Client: The target is a DUF1659 domain-containing protein from Schleiferilactobacillus: MNKVWLSSSIAFTLENESYKDGELTRRFQNIAEDATPEDIQAVGNALKALHAGDVIADTILTTQSHIG

The starting antibody Fv is: VH: EVQLVQSGAEVKKPGESLKISCKGSGYDFTYDSIGWVRQMPGKGLEWMGIIYPLGLDTRYSPSFQGQVTISADKSITTAYLQWSSLKASDTAMYYCARGEPELRSALDHWGQGTLVTVSS VL: DIVMTQTPLSSPVTLGQPASISCRSSQSLLRSDGSTLLYWLQQRPGQPPRLLIYEVSKRFSGVPDRFSGSGAGTDFTLKISRVEAEDVGVYYCMQKNKGLYTFGGGTKVEIK

In silico complex, binder last:
């Protein structure tokens, strides 16, 4: 069974008491196939740095592939 | 298959340190949270805190802030709960549970529990 | 902090009859997106808790359809349509708000 990568996207949930319902979701399209967890962590850390007190909580990596 | 396997039962004396573990398997540990829950003998469930492995961020219940340390090692897909100085009142069953973002952070899988007994 | 109050504390039920467990929160759990992060757990004697229901009414995989959840705002209910011997245990409601979970005090279901 052949699996061919097509696209990836990621959603970071930022938790902070200052946000409505205590959280804010930031979404990014066109994530590279070879992006590592370390790359994703670095982006999350950068987002966290923009607003004091943010926690990177739930993170969803969505990958779309063709199955032949 | 998702599994959370906790370290074995502990018998300790007051003042001793302890670190118990929760190893996750069958899923990508990096993206799902691990929470810790205390159940004192004959009592209900109490939320202690959570770790988000991607950035190793932690959140603690106010009742447990400063009382325990939650940590994780992503390379061995393991979360930890740690005391620097145990008290007799820490005698309880301790569970870890996975928070699943696709199920809106539901605690969908639970470890078998680690019984900690602290007595003189 | 959101307090979750369960009633009854104990629910003795005849085998094959329904059971109903109530959970009340100290403030509304309705989120701005219209969702509600309210969950139900079951703890059988000597076992770890297991997830039954998430998001008020959604059954987790492998949970029998005799379990159903309902409610909104501050009032939530777990129903077991026909109690079986394997349903004996303690049931907890749970909520998540601003990164913190809190549990109800538990309701013991037992066969009388």
């Amino acid at each position: 069974m052949n699996k061919v990568w097509l696209s990836s996207s990621i959603a970071f949930t930022l938790e902070n008491e200052s946000y409505k319902d205590g959280e804010l979701t930031r979404r990014f399209q066109n994530i590279a196939e070879d992006a590592t967890p370390e790359d994703i962590q670095a982006v999350g850390n950068a987002l966290k740095a923009l607003h004091a007190g943010d926690v990177i909580a739930d993170t969803i990596l969505t990958t779309q592939s063709h199955i032949g | 298959e998702v599994q959370l396997v906790q370290s074995g039962a502990e018998v300790k004396k007051p003042g001793e340190s302890l670190k118990i573990s929760c190893k996750g398997s069958g899923y990508d540990f990096t993206y799902d949270s691990i929470g810790w829950v205390r159940q004192m003998p004959g009592k209900g469930l109490e939320w202690m805190g959570i770790i988000y492995p991607l950035g190793l961020d932690t959140r603690y219940s106010p009742s447990f802030q400063g009382q325990v340390t939650i940590s994780a090692d992503k390379s061995i897909t393991t979360a930890y709960l740690q005391w620097s100085s145990l008290k007799a009142s820490d005698t309880a069953m301790y569970y870890c549970a996975r928070g699943e973002p696709e199920l809106r952070s539901a605690l969908d899988h639970w470890g078998q529990g680690t019984l900690v007994t602290v007595s003189s | 902090d959101i307090v979750m109050t369960q009633t009854p504390l104990s629910s003795p039920v005849t085998l094959g009859q329904p059971a109903s467990i109530s959970c009340r929160s100290s403030q509304s759990l309705l989120r701005s997106d219209g969702s509600t992060l309210l969950y139900w757990l079951q703890q059988r004697p000597g076992q770890p808790p297991r997830l039954l229901i998430y998001e008020v009414s959604k059954r987790f995989s492998g949970v029998p359809d005799r379990f159903s959840g309902s409610g909104a705002g501050t009032d939530f209910t777990l129903k077991i349509s026909r109690v079986e011997a394997e349903d004996v245990g303690v049931y907890y409601c749970m909520q998540k708000n601003k990164g913190l979970y809190t549990f109800g005090g538990g309701t013991k279901v037992e066969i009388k």

How does it sit?

Consultant: All structures and binding effects here are computed, not measured. Numbering runs sequentially along each chain.

Heavy Tyr31, Tyr52 and Leu54 cover a largely hydrophobic patch including target Phe12, Ile40, Val55 and Ile56. Salt bridges join heavy Asp57 to target Lys48, heavy Arg59 to target Glu15, light Lys96 to target Glu15 and Asp58, and light Arg31 to target Glu23.

Client: What does heavy Y31S + heavy Y52L do to affinity?

Consultant: It sharply reduces predicted affinity. Heavy Tyr31 rests on target Ile40 and Thr59, while heavy Tyr52 covers target Val55 through Ala57 and hydrogen-bonds to Glu15. The new design cannot be placed reliably, perhaps because the smaller side chains cannot replace those rings.

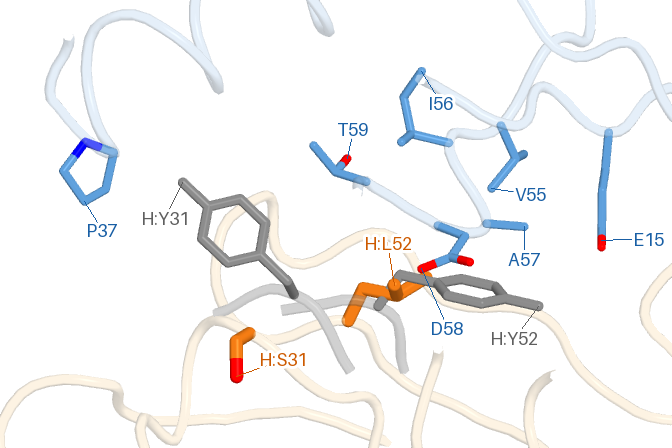
Heavy Y31S + heavy Y52L near target Glu15, Pro37 and Val55 through Thr59, with old side chains gray, new ones orange and target residues blue. Throughout, dashed lines are the polar contacts of just the one model drawn; the text goes by what most predictions agree on, which may be fewer bonds.

Client: Is heavy G55A + light R31K expected to enhance or reduce affinity?

Consultant: It is expected to enhance it, so both swaps stay. Heavy Gly55 only grazes target Gln41, whereas alanine packs against target Ile56, whose backbone also gains a hydrogen bond from heavy Asp57. Light Lys31 preserves the contacts with target Asp21 and Glu23. The added methyl may improve the fit, though neither swap is tested alone.

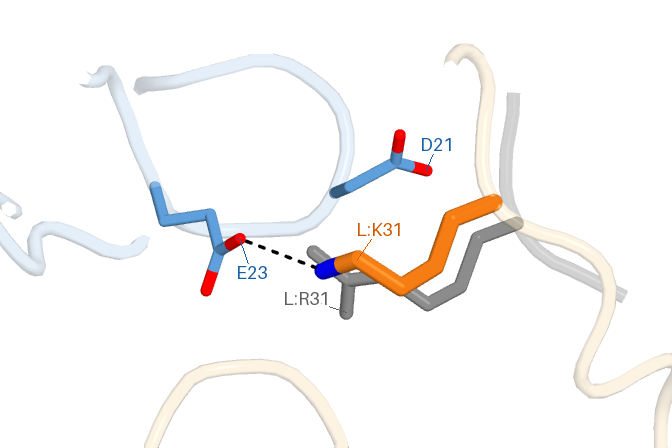
Light R31K beside target Asp21 and Glu23.

Client: Predict how heavy L103I + light S32T + light K96R affects complex formation.

Consultant: It is predicted to be favoured, and all three carry forward. Light Thr32 keeps serine's hydrogen bonds to target Asp21 and adds packing there. Light Arg96, like lysine, bridges target Glu15 and Asp58. Heavy position 103 makes no lasting contact either way. Individual contributions are unresolved.

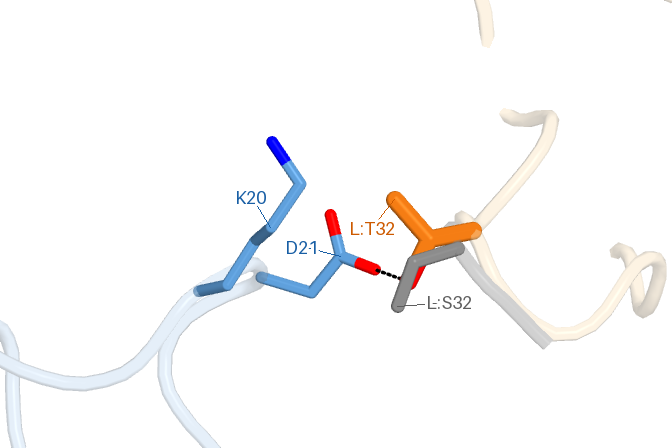
Light S32T beside target Lys20 and Asp21.

Client: If we introduce heavy D57Y + heavy S105H, should the binder improve?

Consultant: No, expect a steep decline, with no dependable pose. Tyrosine cannot reproduce heavy Asp57's salt bridge to target Lys48, and histidine may be too bulky where heavy Ser105 hydrogen-bonds to target Asp58.

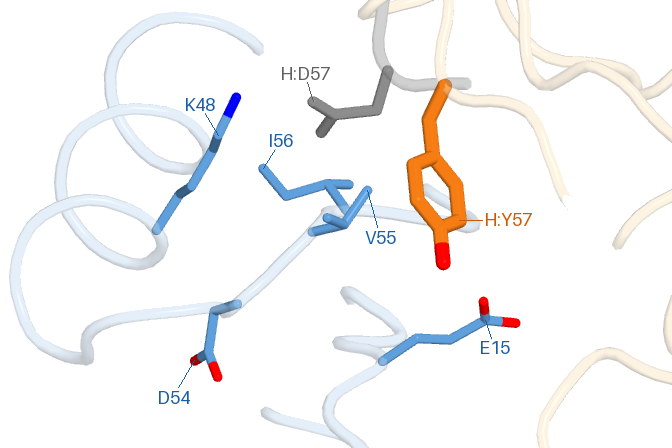
Heavy D57Y near target Glu15, Lys48 and Asp54 through Ile56.

Client: What does heavy Y52G + heavy A55I do to affinity?

Consultant: Predicted affinity falls far below the best design so far. Heavy Gly52 gives up nearly all the ring's packing along the target strand. Heavy Ile55 reaches target Gly44 and Asn45 besides Ile56, but heavy Leu54 loses target Phe12 and its backbone hydrogen bond to Gln41, suggesting a displaced loop.

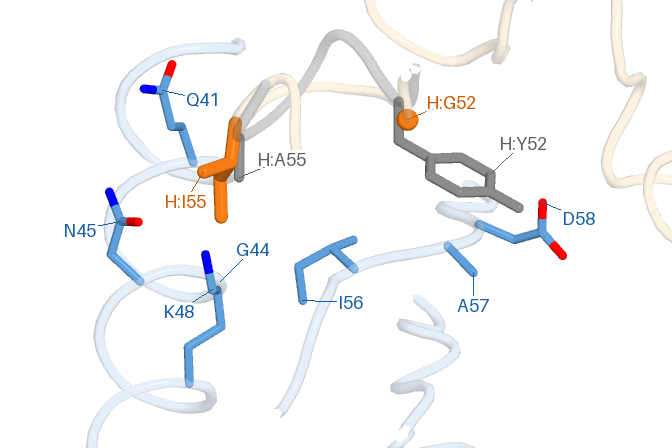
Heavy Y52G + heavy A55I near target Gln41, Gly44, Asn45 and Ile56.

Client: Should heavy L54S + light K31R enhance or reduce affinity?

Consultant: A large reduction is expected. Heavy Leu54 nestles among target Phe12, Ile40, Gln41 and Thr59; serine merely brushes Gln41, and heavy Tyr31 loses its packing too. Light Arg31 keeps the bridge to target Glu23, so lost hydrophobic burial is the likelier cause.

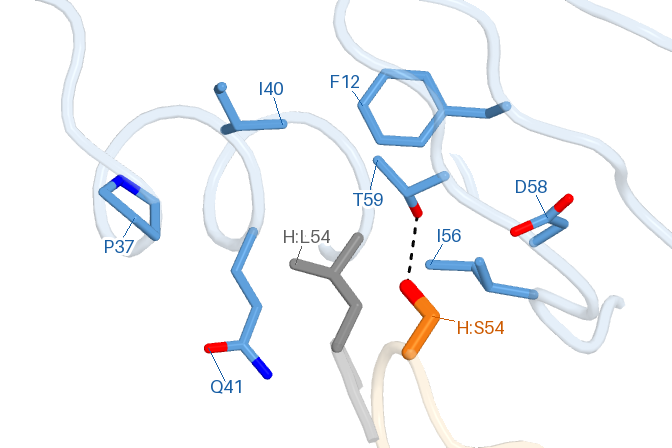
Heavy L54S near target Phe12, Ile40, Gln41 and Thr59.

Client: How does heavy D32S + heavy P53M affect complex formation?

Consultant: It is predicted to be favoured, making this the best design so far. Neither position holds a steady target contact before or after. Heavy Thr30 gains packing against target Pro37, while heavy Lys74 loses its hydrogen bond to target Gln41. These contacts do not clearly explain the gain.

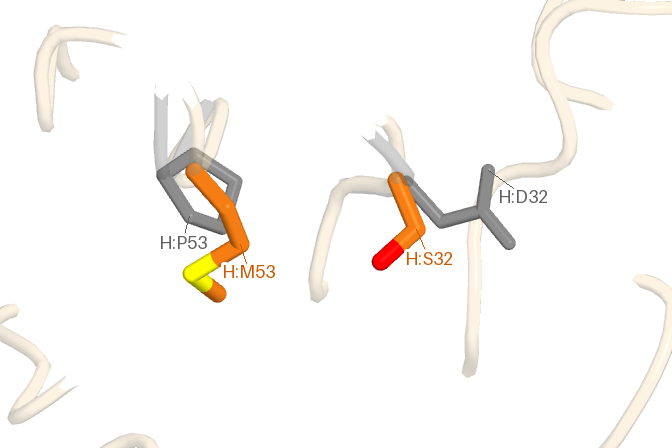
Heavy D32S + heavy P53M, with no target residue near enough to draw.

Client: Should we expect improvement from heavy S105Y + light K31H?

Consultant: No, expect a large decline. Heavy Tyr105 trades serine's hydrogen bond to target Asp58 for packing against Ala57. Light His31 touches target Asp21 but lacks lysine's bridge to Glu23. Packing seems a poor substitute for polar partners at these acids.

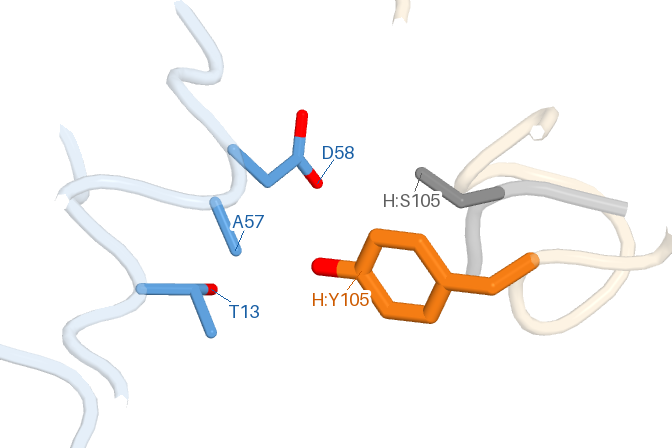
Heavy S105Y near target Thr13, Ala57 and Asp58.

Client: What happens to affinity with heavy Y52G + heavy D57S + light K31R?

Consultant: It is predicted to drop greatly, and no reliable pose emerges. Light Arg31 retains a positive charge, so the likelier causes are losing heavy Tyr52's strand packing and heavy Asp57's attraction to target Lys48.

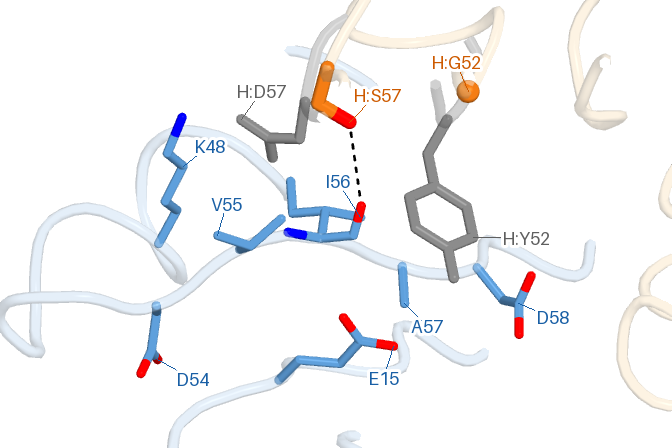
Heavy Y52G + heavy D57S near target Glu15, Lys48 and Asp54 through Asp58.

Client: Is heavy Y52E + light K98G likely to enhance or reduce affinity?

Consultant: It is expected to reduce it strongly. Heavy Glu52 still meets target Ile56 and Ala57 and adds a hydrogen bond to Thr59, but loses Val55 and Glu15. Nearby target acids may repel it. Light Gly98 also surrenders lysine's packing against target Asp21 and Gly22.

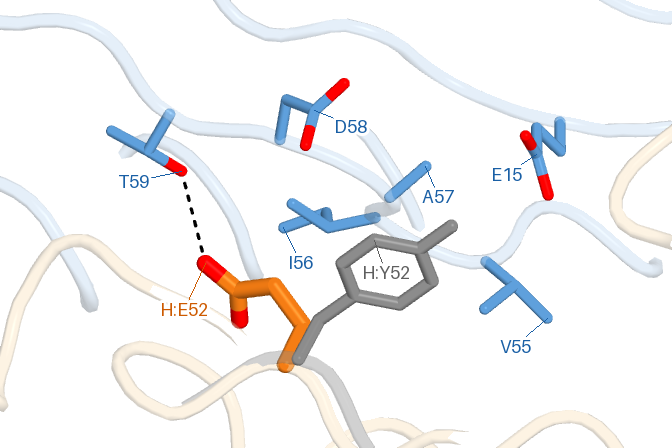
Heavy Y52E near target Glu15 and Val55 through Thr59.

Client: Predict the effect of heavy L54H + heavy D57L on complex formation.

Consultant: It is predicted to be heavily disfavoured, with the binder's placement uncertain. Both swaps plausibly mismatch their surroundings: polar histidine replaces the leucine against target Phe12 and Ile40, and uncharged leucine replaces the aspartate paired with target Lys48.

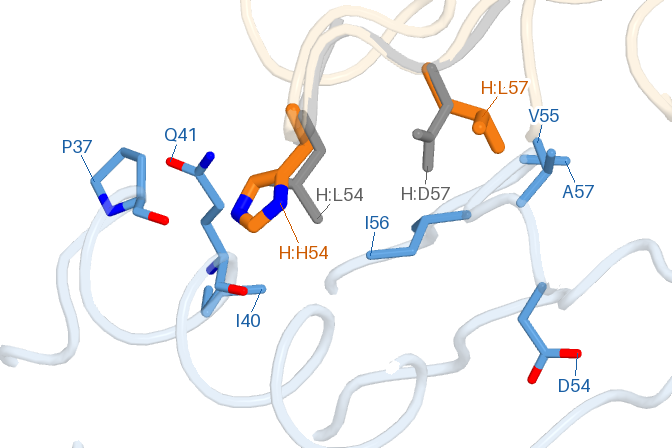
Heavy L54H + heavy D57L laid onto the earlier design's pose, near target Ile40, Gln41, Val55 and Ile56.

Client: Would heavy D57S + light K31R improve the binder?

Consultant: No, expect a severe decline. Heavy Ser57 keeps the hydrogen bond to target Ile56's backbone but loses Lys48 and Val55, and heavy Tyr52 and Leu54 shed hydrophobic contacts. Light Arg31 still pairs with target Glu23, which points toward the missing aspartate as the cause.

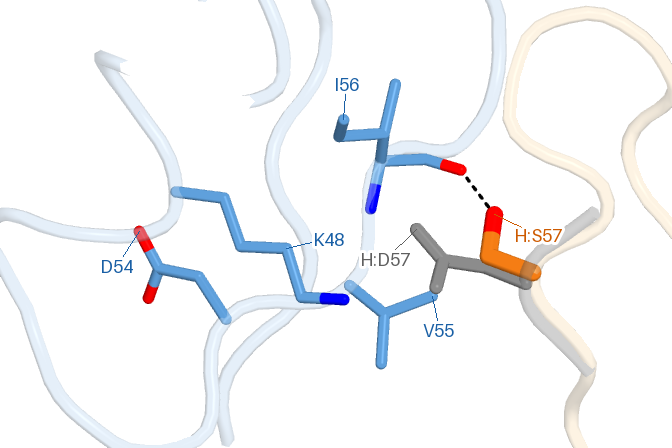
Heavy D57S near target Lys48 and Asp54 through Ile56.

Client: What does heavy Y31D + heavy L54S do to affinity?

Consultant: It greatly lowers modelled affinity. Heavy Asp31 loses tyrosine's hold on target Ile40 and Thr59. Heavy Ser54 touches target Asp58 and hydrogen-bonds to Thr59, but leaves Phe12, Ile40 and Gln41. Small polar groups apparently cover this patch poorly.

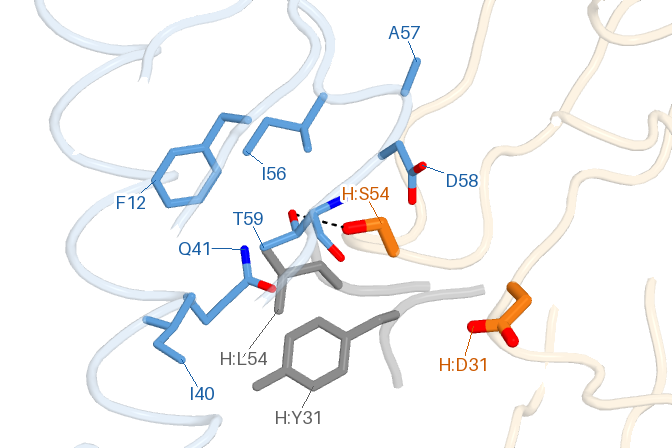
Heavy Y31D + heavy L54S near target Phe12, Ile40, Gln41, Asp58 and Thr59.

Client: Is heavy E102M + light T32Y expected to enhance or reduce affinity?

Consultant: Neither is expected, so the swaps are not kept. Heavy Met102 lies against target Ile60 as glutamate does. Light Tyr32 loses the side-chain hydrogen bond to target Asp21, but keeps the backbone one and packs against target Lys20, possibly an even trade.

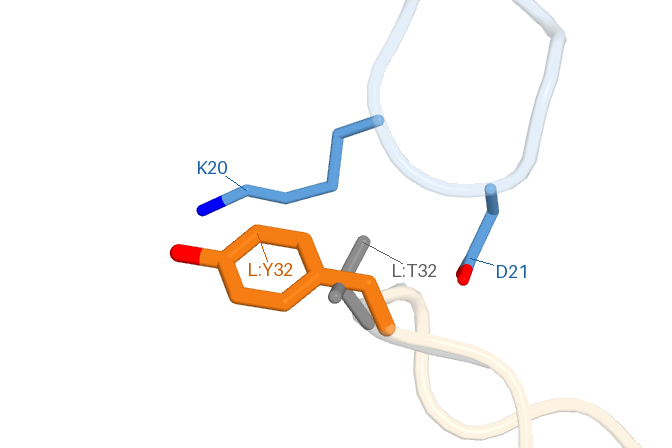
Light T32Y beside target Lys20 and Asp21.

Client: Predict complex formation with heavy R104K + heavy S105T + light R96H.

Consultant: It is predicted to be strongly disfavoured. Heavy Lys104 loses arginine's bridge to target Glu23, heavy Thr105 loses the hydrogen bond to target Asp58, and light His96 loses the bridges to target Glu15 and Asp58. Reach and shape may matter alongside charge, though these effects cannot be separated.

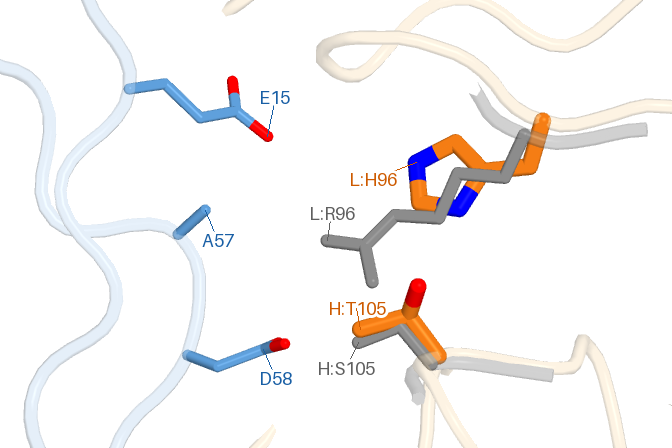
Heavy S105T + light R96H near target Glu15, Ala57 and Asp58.

Client: Which design is best overall?

Consultant: The one carrying heavy D32S + P53M + G55A + L103I and light R31K + S32T + K96R, predicted to be far better than the start: VH: EVQLVQSGAEVKKPGESLKISCKGSGYDFTYSSIGWVRQMPGKGLEWMGIIYMLALDTRYSPSFQGQVTISADKSITTAYLQWSSLKASDTAMYYCARGEPEIRSALDHWGQGTLVTVSS VL: DIVMTQTPLSSPVTLGQPASISCRSSQSLLKTDGSTLLYWLQQRPGQPPRLLIYEVSKRFSGVPDRFSGSGAGTDFTLKISRVEAEDVGVYYCMQRNKGLYTFGGGTKVEIK

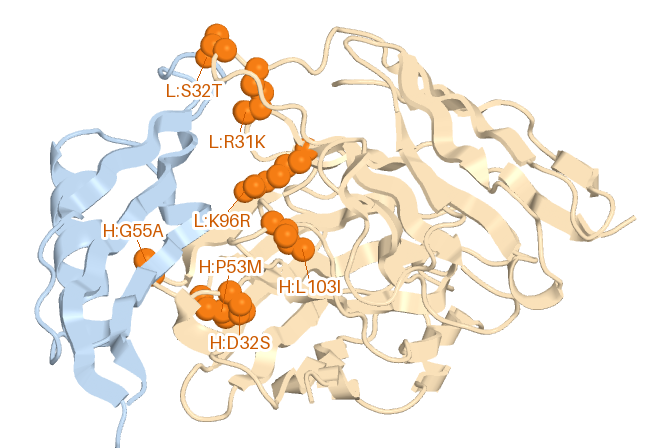
The final complex, target pale blue and binder pale orange, with side chains that differ from the start as orange spheres.

Client: What does this target want from a binder?

Consultant: The predictions favour aromatic heavy Tyr31 and Tyr52 and aliphatic heavy Leu54 over the hydrophobic patch, with small heavy Ala55 against target Ile56. Around that, they favour complementary charges: heavy Asp57 for target Lys48, heavy Arg59 and light Arg96 for target Glu15, and heavy Arg104 and light Lys31 for target Glu23. Target Asp58 takes light Arg96 and the small hydroxyl side chain of heavy Ser105.

Heavy position 102 and light position 32 appear more tolerant. Since the swaps come in groups, these preferences are inferred, but the predictions argue against shrinking or charging the hydrophobic core, removing salt bridges, or enlarging heavy Ser105.